# Fitting a helical minibinder to an Nmd3 N-terminal domain

The chemical problem at this site was to cover greasy surface while satisfying charges of both signs around it. The target, an Nmd3 N-terminal domain-containing protein from the Patescibacteria group, presented exposed aromatic and aliphatic side chains among basic and acidic ones. The starting binder, 65 residues long, met them with two helices.

Target sequence: MRNFFEKTSWPFPGSKKETTEFGKAKRDISVCEKCGAAFWQKSWHRRLEDIPDYEKENTHSGICPACQMIADNRYEGEIIIENVPEEKKGEIENLIGNFSETAFREDPMDRIISIQTVAKGMLRVLTTENQMAQQLAKKIKKTFKGKVSLTHSRRESTLRAKIILP

Starting binder sequence: GKITEEEMEEIVKRFLEAYDKVLDIAEDLRKAGLLTQNEAFEIYYRAYRARKKFRRIVREWEKQQ

All structures and effects on binding described here came from computational prediction, with nothing measured. Each mutant was built on and compared with the parent sequence, meaning the best design up to that point.

## The surface around the target's Trp44 and its charged flanks

The first mutant combined R30F and R49I and was predicted to weaken binding. The binder's Arg30 had formed a salt bridge with the target's Asp28, and its Arg49 had paired with the target's Glu76 and Glu129. Phe30 found no stable partner, Ile49 only grazed Glu129, and the binder shifted. Removing positive charges beside acidic residues was the likely cost, though the share of each edit was unknown.

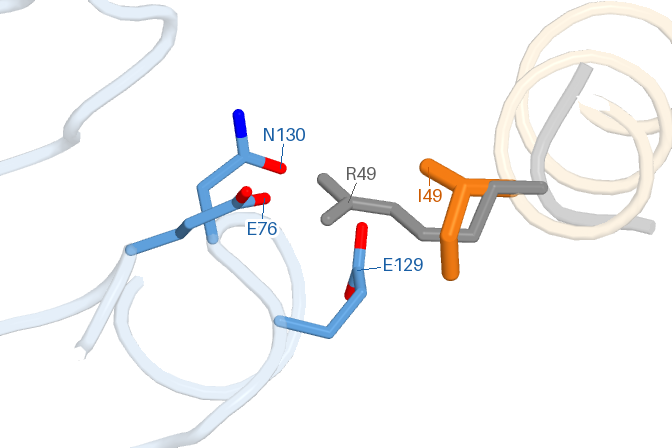
R49I near the target's Glu76, Glu129 and Asn130, with the old side chain in gray, the new one in orange and target residues in blue. Here and below, any dashes link polar atoms that lie close in one sampled model; the text follows the consensus of the predictions, so the two can differ.

With F41T and E42V, predicted affinity fell sharply. The binder's Phe41 had rested against the target's Ser30 to Cys32, Trp44 and Gly62 to Pro65, while its Glu42 only brushed Pro65. The mutant could not be placed reliably. A small, polar threonine probably covered that patch poorly, and both new residues were beta-branched, which helices tend to disfavor.

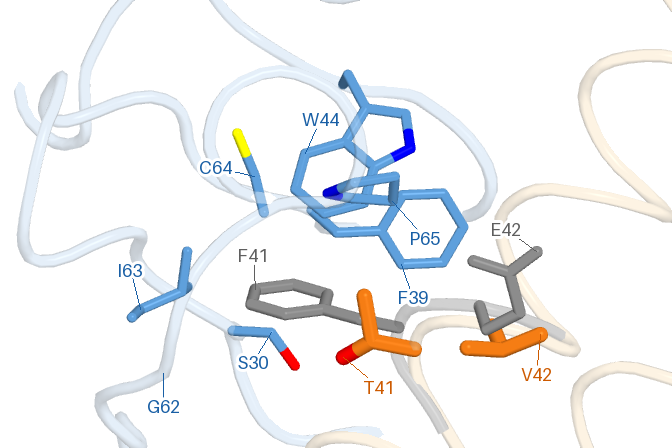
F41T and E42V with the target's Ser30, Trp44 and Gly62 to Pro65.

F41V with R55L also had a strongly negative predicted effect. Of the target residues around the old ring, Val41 reached only Trp44 and Pro65. Binder position 55 traded the target's Phe5 for Phe12 and Pro13. Valine was hydrophobic but seemingly too short, although the second edit may have contributed.

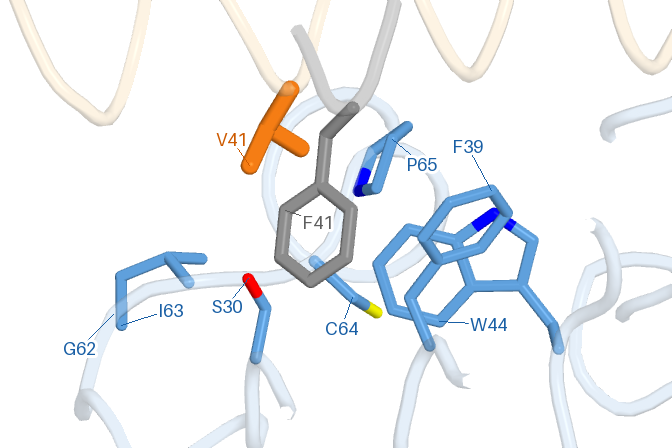
F41V with the target's Ser30, Trp44 and Gly62 to Pro65.

F41W, on its own, was predicted to weaken binding greatly. Trp41 kept much of the patch and hydrogen bonded to the target's Ser30, but lost Val31, Cys32 and Pro65. The binder's Asn38 also lost its hydrogen bond to the backbone of the target's Ile63. The larger, rigid ring may have disturbed how the helix sat.

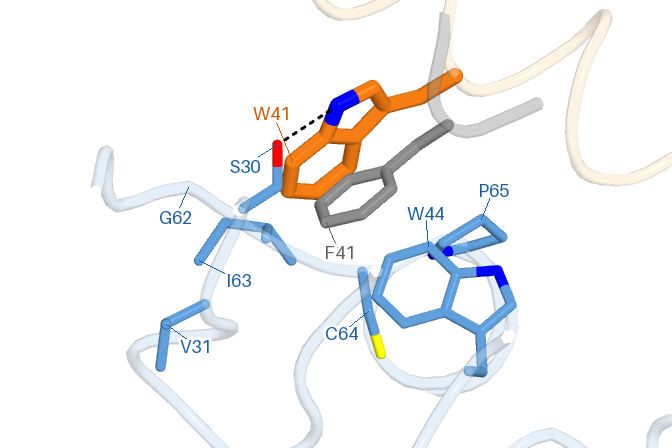
F41W with the target's Ser30, Val31, Trp44 and Gly62 to Pro65.

Predicted binding was much weaker for R30E, K31E and Y44H together, and no dependable complex emerged. The binder's Arg30 and Lys31 had both lain near the target's Asp28, so glutamates there would be expected to repel it. The binder's Tyr44, which had leaned on the target's Phe39, also became smaller and more polar. Any of these could have mattered.

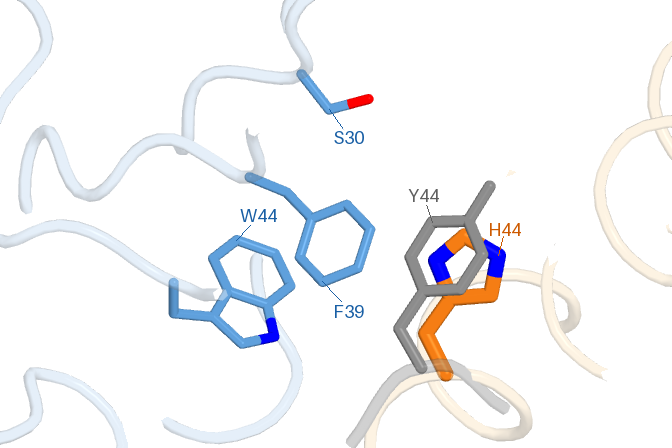
Y44H with the target's Ser30, Phe39 and Trp44.

## The target's His60 strand and Arg27 loop

Q37N was predicted to strengthen binding. Near the start of helix 2, the binder's Gln37 had hydrogen bonded to the target's Ser30. Asn37, one methylene shorter, instead lay against the target's His60 and bonded to the backbone of Ser61. A shorter amide has less freedom to lose on binding, and this one apparently suited the strand's geometry. The edit entered the parent sequence.

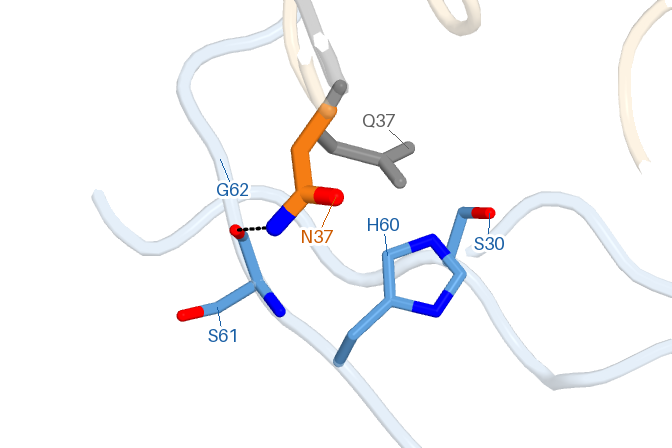
Q37N with the target's Ser30, His60, Ser61 and Gly62.

Predicted affinity decreased with D20W and R55M. The binder's Asp20 had formed a salt bridge with the target's Lys42. Trp20 spread across the target loop from Glu18 to Ala25, but that bridge disappeared, as did the contacts of the binder's Leu23, Asp24 and Glu27 with the target's Arg27. Met55 still touched the target's Phe5. The added surface seemingly did not repay the lost interactions.

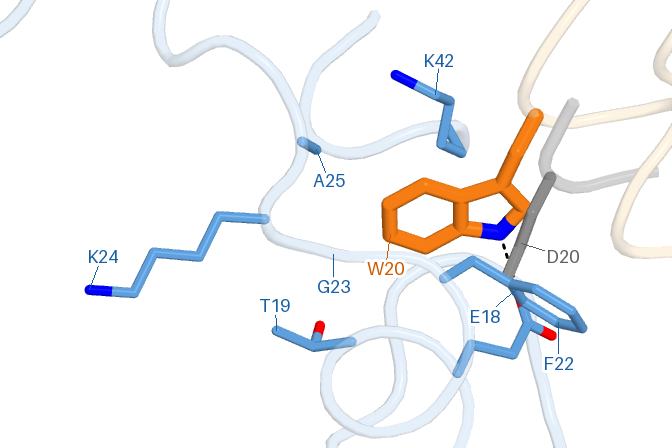
D20W with the target's Glu18, Thr19, Phe22 to Ala25 and Lys42.

## The middle of both helices

The predicted effect of E17Q with Y48L was strongly negative. Binder position 17 had little contact in either form. The binder's Tyr48, however, had spanned the target's Ser43, Trp44 and Asp107, whereas Leu48 retained only Trp44. Losing the long ring with its polar tip was the likelier cause, though it was not tested separately.

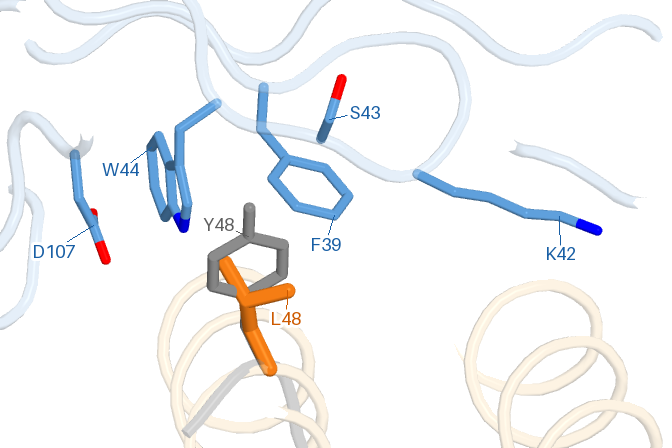
Y48L with the target's Phe39, Lys42, Ser43, Trp44 and Asp107.

For E42L, Y45V and R46N, predicted affinity dropped steeply and the binder's position became uncertain. Its Glu42 had been marginal, but Tyr45 had covered the target's Pro65 and Met109, and Arg46 had paired with the target's Glu76. Valine offered less reach and asparagine no charge, so two kinds of interaction were probably lost at once.

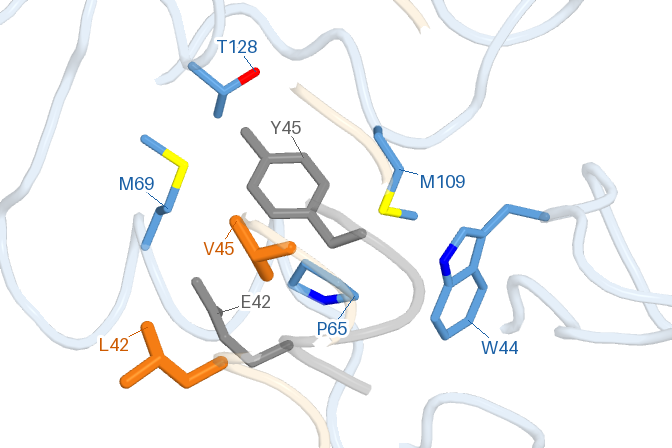
Y45V and E42L with the target's Trp44, Pro65, Met69, Met109 and Thr128.

R30E alone was predicted to weaken binding severely. The binder's Arg30 had engaged the target's Asp28 through a salt bridge and His60 through a hydrogen bond and side-chain contact. Glu30 held neither, and the binder shifted. A carboxylate appeared ill suited to the neighborhood of Asp28, and this edit could have sufficed to explain the earlier triple mutant containing it.

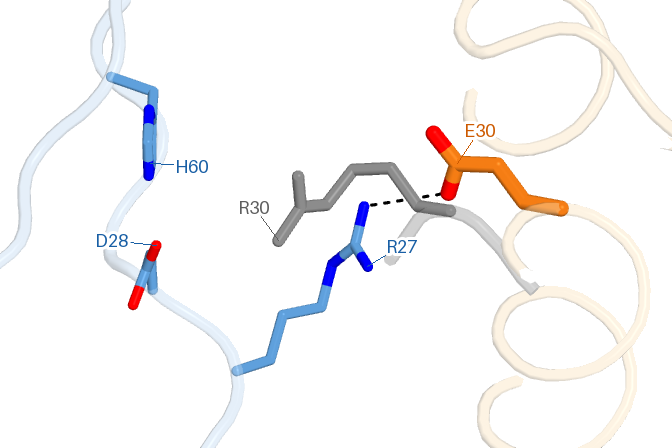
R30E with the target's Arg27, Asp28 and His60.

F41L gave much weaker predicted binding. Leu41 touched the target's Ser30, Trp44 and Gly62 but no longer reached Ile63 to Pro65. Farther along the helix, the binder's salt bridges from Arg46 to the target's Glu76 and from Arg49 to Glu129 were lost. As with tryptophan, hydrophobicity alone was apparently insufficient without a matching shape.

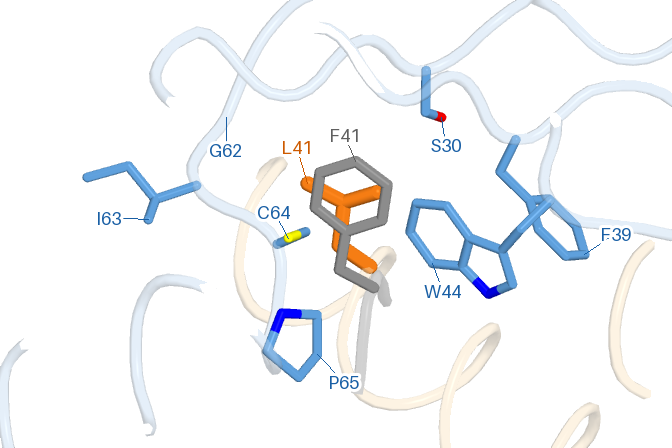
F41L with the target's Ser30, Trp44 and Gly62 to Pro65.

E17K left predicted affinity essentially unchanged. Neither glutamate nor lysine at this helix 1 position made a persistent contact with the target, which probably explained why a full charge reversal was tolerated. The parent sequence kept Glu17.

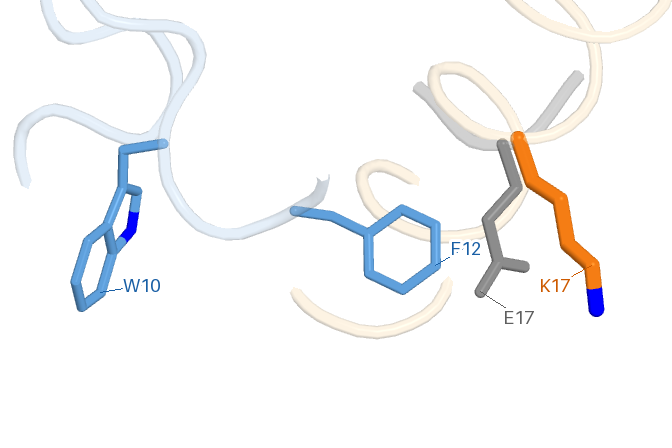
E17K with the target's Trp10 and Phe12.

With Y44M, predicted affinity fell a long way. The binder's Met44 still touched the target's Phe39, as tyrosine had, while its Phe41 slipped away from the target's Val31 and Cys32. The retained contact did little to explain so large a loss. Possibly a flat ring met Phe39 and supported its binder neighbor better than a flexible chain could.

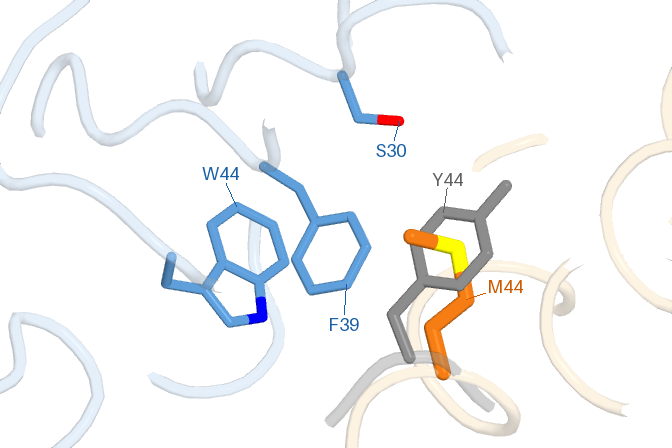
Y44M with the target's Ser30, Phe39 and Trp44.

## The charged rim

Combining E17K, E27D and R49K had a large negative predicted effect. Lys17 now paired with the target's Glu18, and Lys49 preserved the bridges to the target's Glu76 and Glu129. The shorter Asp27 lost the hydrogen bond that the binder's Glu27 had made to the backbone of the target's Asp28, and the binder moved. Since E17K alone had been neutral, suspicion fell on the two conservative edits.

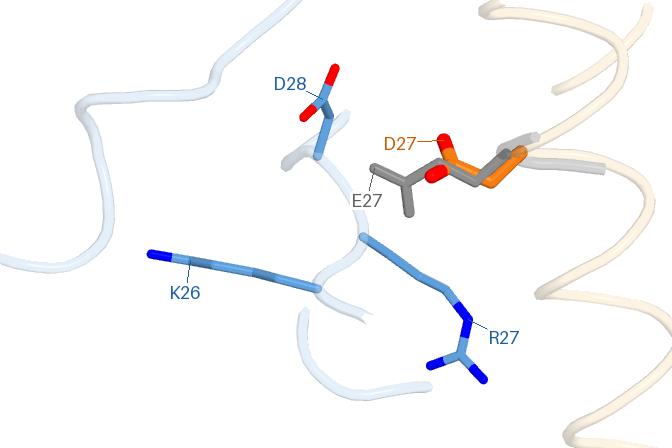
E27D with the target's Lys26, Arg27 and Asp28.

L16N, D24R and R56H together were predicted to weaken binding greatly, leaving no trustworthy binding mode. The binder's Leu16 had contacted the target's Trp10, its Asp24 had paired with Arg27, and its Arg56 had lain against Gln131. A polar amide beside tryptophan and an arginine facing another arginine were both plausible liabilities.

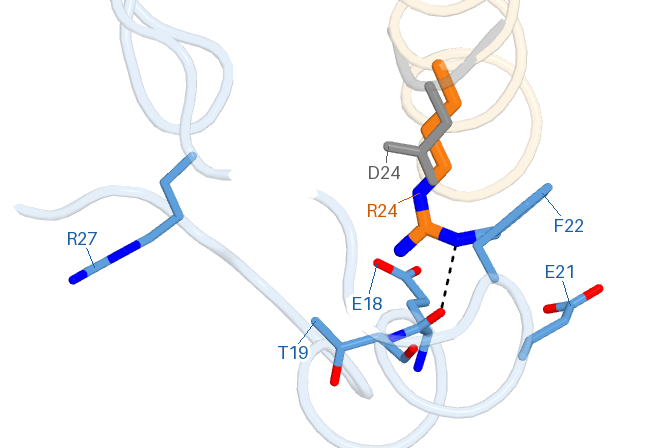
D24R with the target's Glu18, Thr19, Glu21, Phe22 and Arg27.

## The hydrophobic center and the target's N-terminal segment

Predicted affinity rose with F41M and Y44F, and both were carried forward. Met41 contacted the target's Ser30, Trp44 and Gly62 to Cys64, while Phe44 kept a ring against the target's Phe39. The binder's Arg30 exchanged its bridge to the target's Asp28 for a hydrogen bond to Ser30.

Met41 touched fewer target residues than phenylalanine had, and much the same ones as tryptophan, so coverage did not explain the gain. An unbranched, flexible chain may have fitted more comfortably, or removing the tyrosine hydroxyl may have eased burial. Neither edit was tested alone.

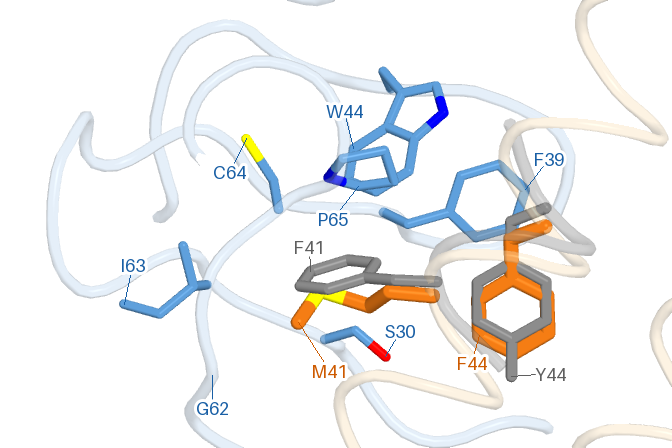
F41M and Y44F with the target's Ser30, Phe39, Trp44 and Gly62 to Pro65.

K13E, K31R and R51V gave stronger predicted binding, and all three joined the parent sequence. Binder position 13 remained without a stable partner, and Arg31 reproduced lysine's bonds to the target's Asp28 and Lys26 backbone. Val51 gave up arginine's hydrogen bond to the backbone of the target's Lys42 and settled against Pro11, which the binder's Leu16 and Tyr19 now also touched. This small hydrophobic cluster offered a plausible explanation, although no mutant isolated it.

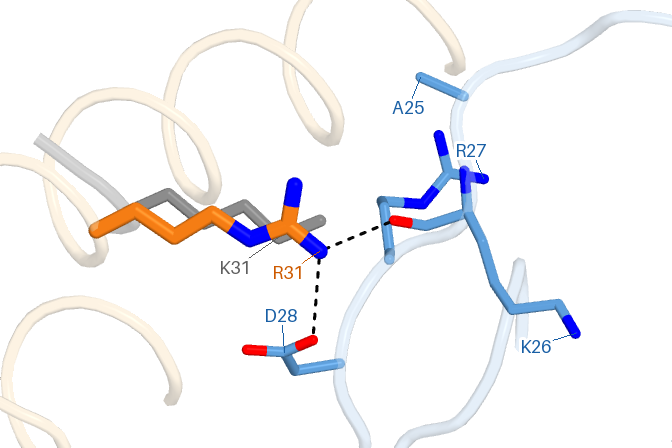
K31R with the target's Ala25, Lys26, Arg27 and Asp28.

Predicted affinity decreased markedly with F44M and R46F. Met44 again kept contact with the target's Phe39, while Phe46 lost the salt bridge to the target's Glu76 and found no replacement. The result agreed with the earlier methionine at binder position 44, but the missing charge could also have contributed.

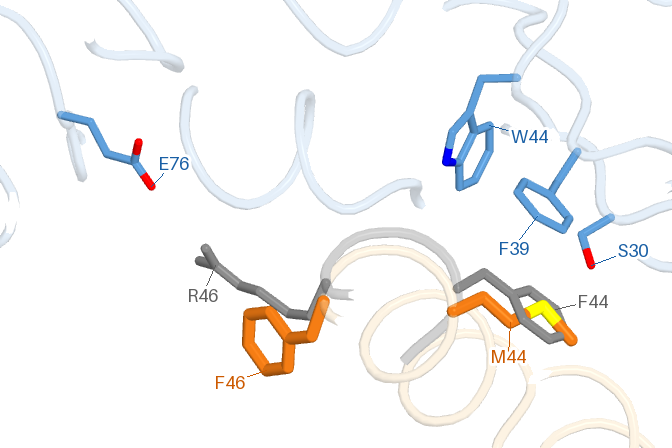
F44M and R46F with the target's Ser30, Phe39, Trp44 and Glu76.

R59E made no appreciable difference to predicted binding. Near the end of helix 2, both arginine and glutamate lay against the target's Phe5, suggesting a contact that did not depend on charge. Arg59 was retained.

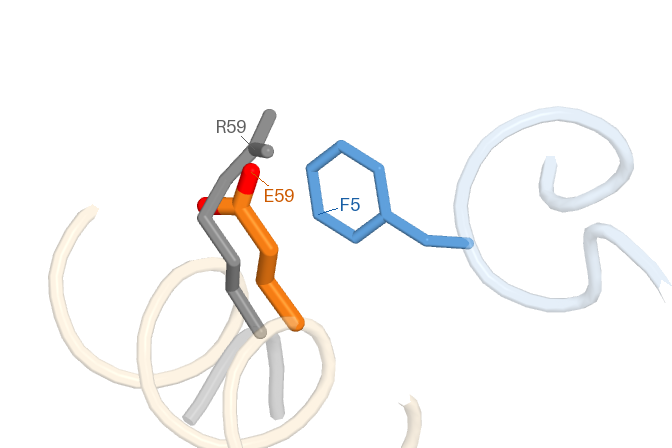
R59E with the target's Phe5.

## The whole interface

The best design carried K13E, K31R, Q37N, F41M, Y44F and R51V. Its predicted binding was far stronger than that of the starting binder, and its interface was modelled with confidence.

Final binder sequence: GKITEEEMEEIVERFLEAYDKVLDIAEDLRRAGLLTNNEAMEIFYRAYRAVKKFRRIVREWEKQQ

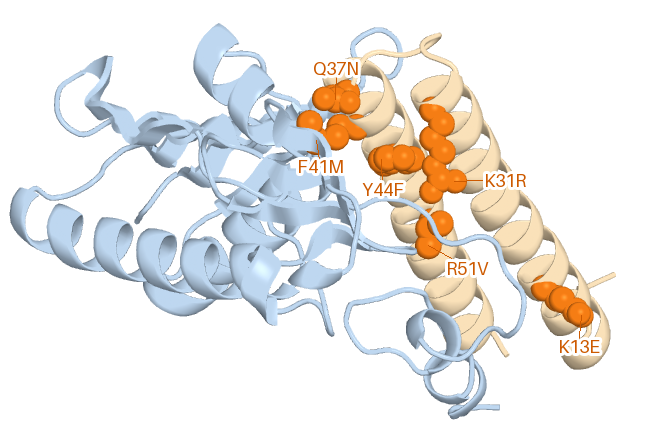
The final complex, with the target in pale blue, the binder in pale orange and side chains that differ from the start as orange spheres.

The predictions favored a closely fitted hydrophobic center on helix 2. Binder position 41, beside the target's Trp44 and Gly62 to Cys64, suited phenylalanine, or methionine when paired with Phe44. Position 44 did best with a phenylalanine or tyrosine ring against the target's Phe39. The binder's Tyr45 and Tyr48 appeared worth keeping, and its Val51 suited the target's Pro11, though these were only tested alongside other edits.

Around that center, the predictions favored asparagine at binder position 37, against the target's His60 and Ser61, and complementary charges. These meant arginines at binder positions 30 and 31 near the target's Asp28, arginines at 46 and 49 facing Glu76 and Glu129, and aspartates at 20 and 24 facing Arg27 and Lys42. Binder positions 17 and 59 tolerated either charge.

The clearest things to avoid, by prediction, were leucine or tryptophan at binder position 41, methionine at 44 and glutamate at 30. Mutants that put small side chains at 41 or replaced the charged rim with hydrophobic residues also fared worse, even when they gained contacts elsewhere.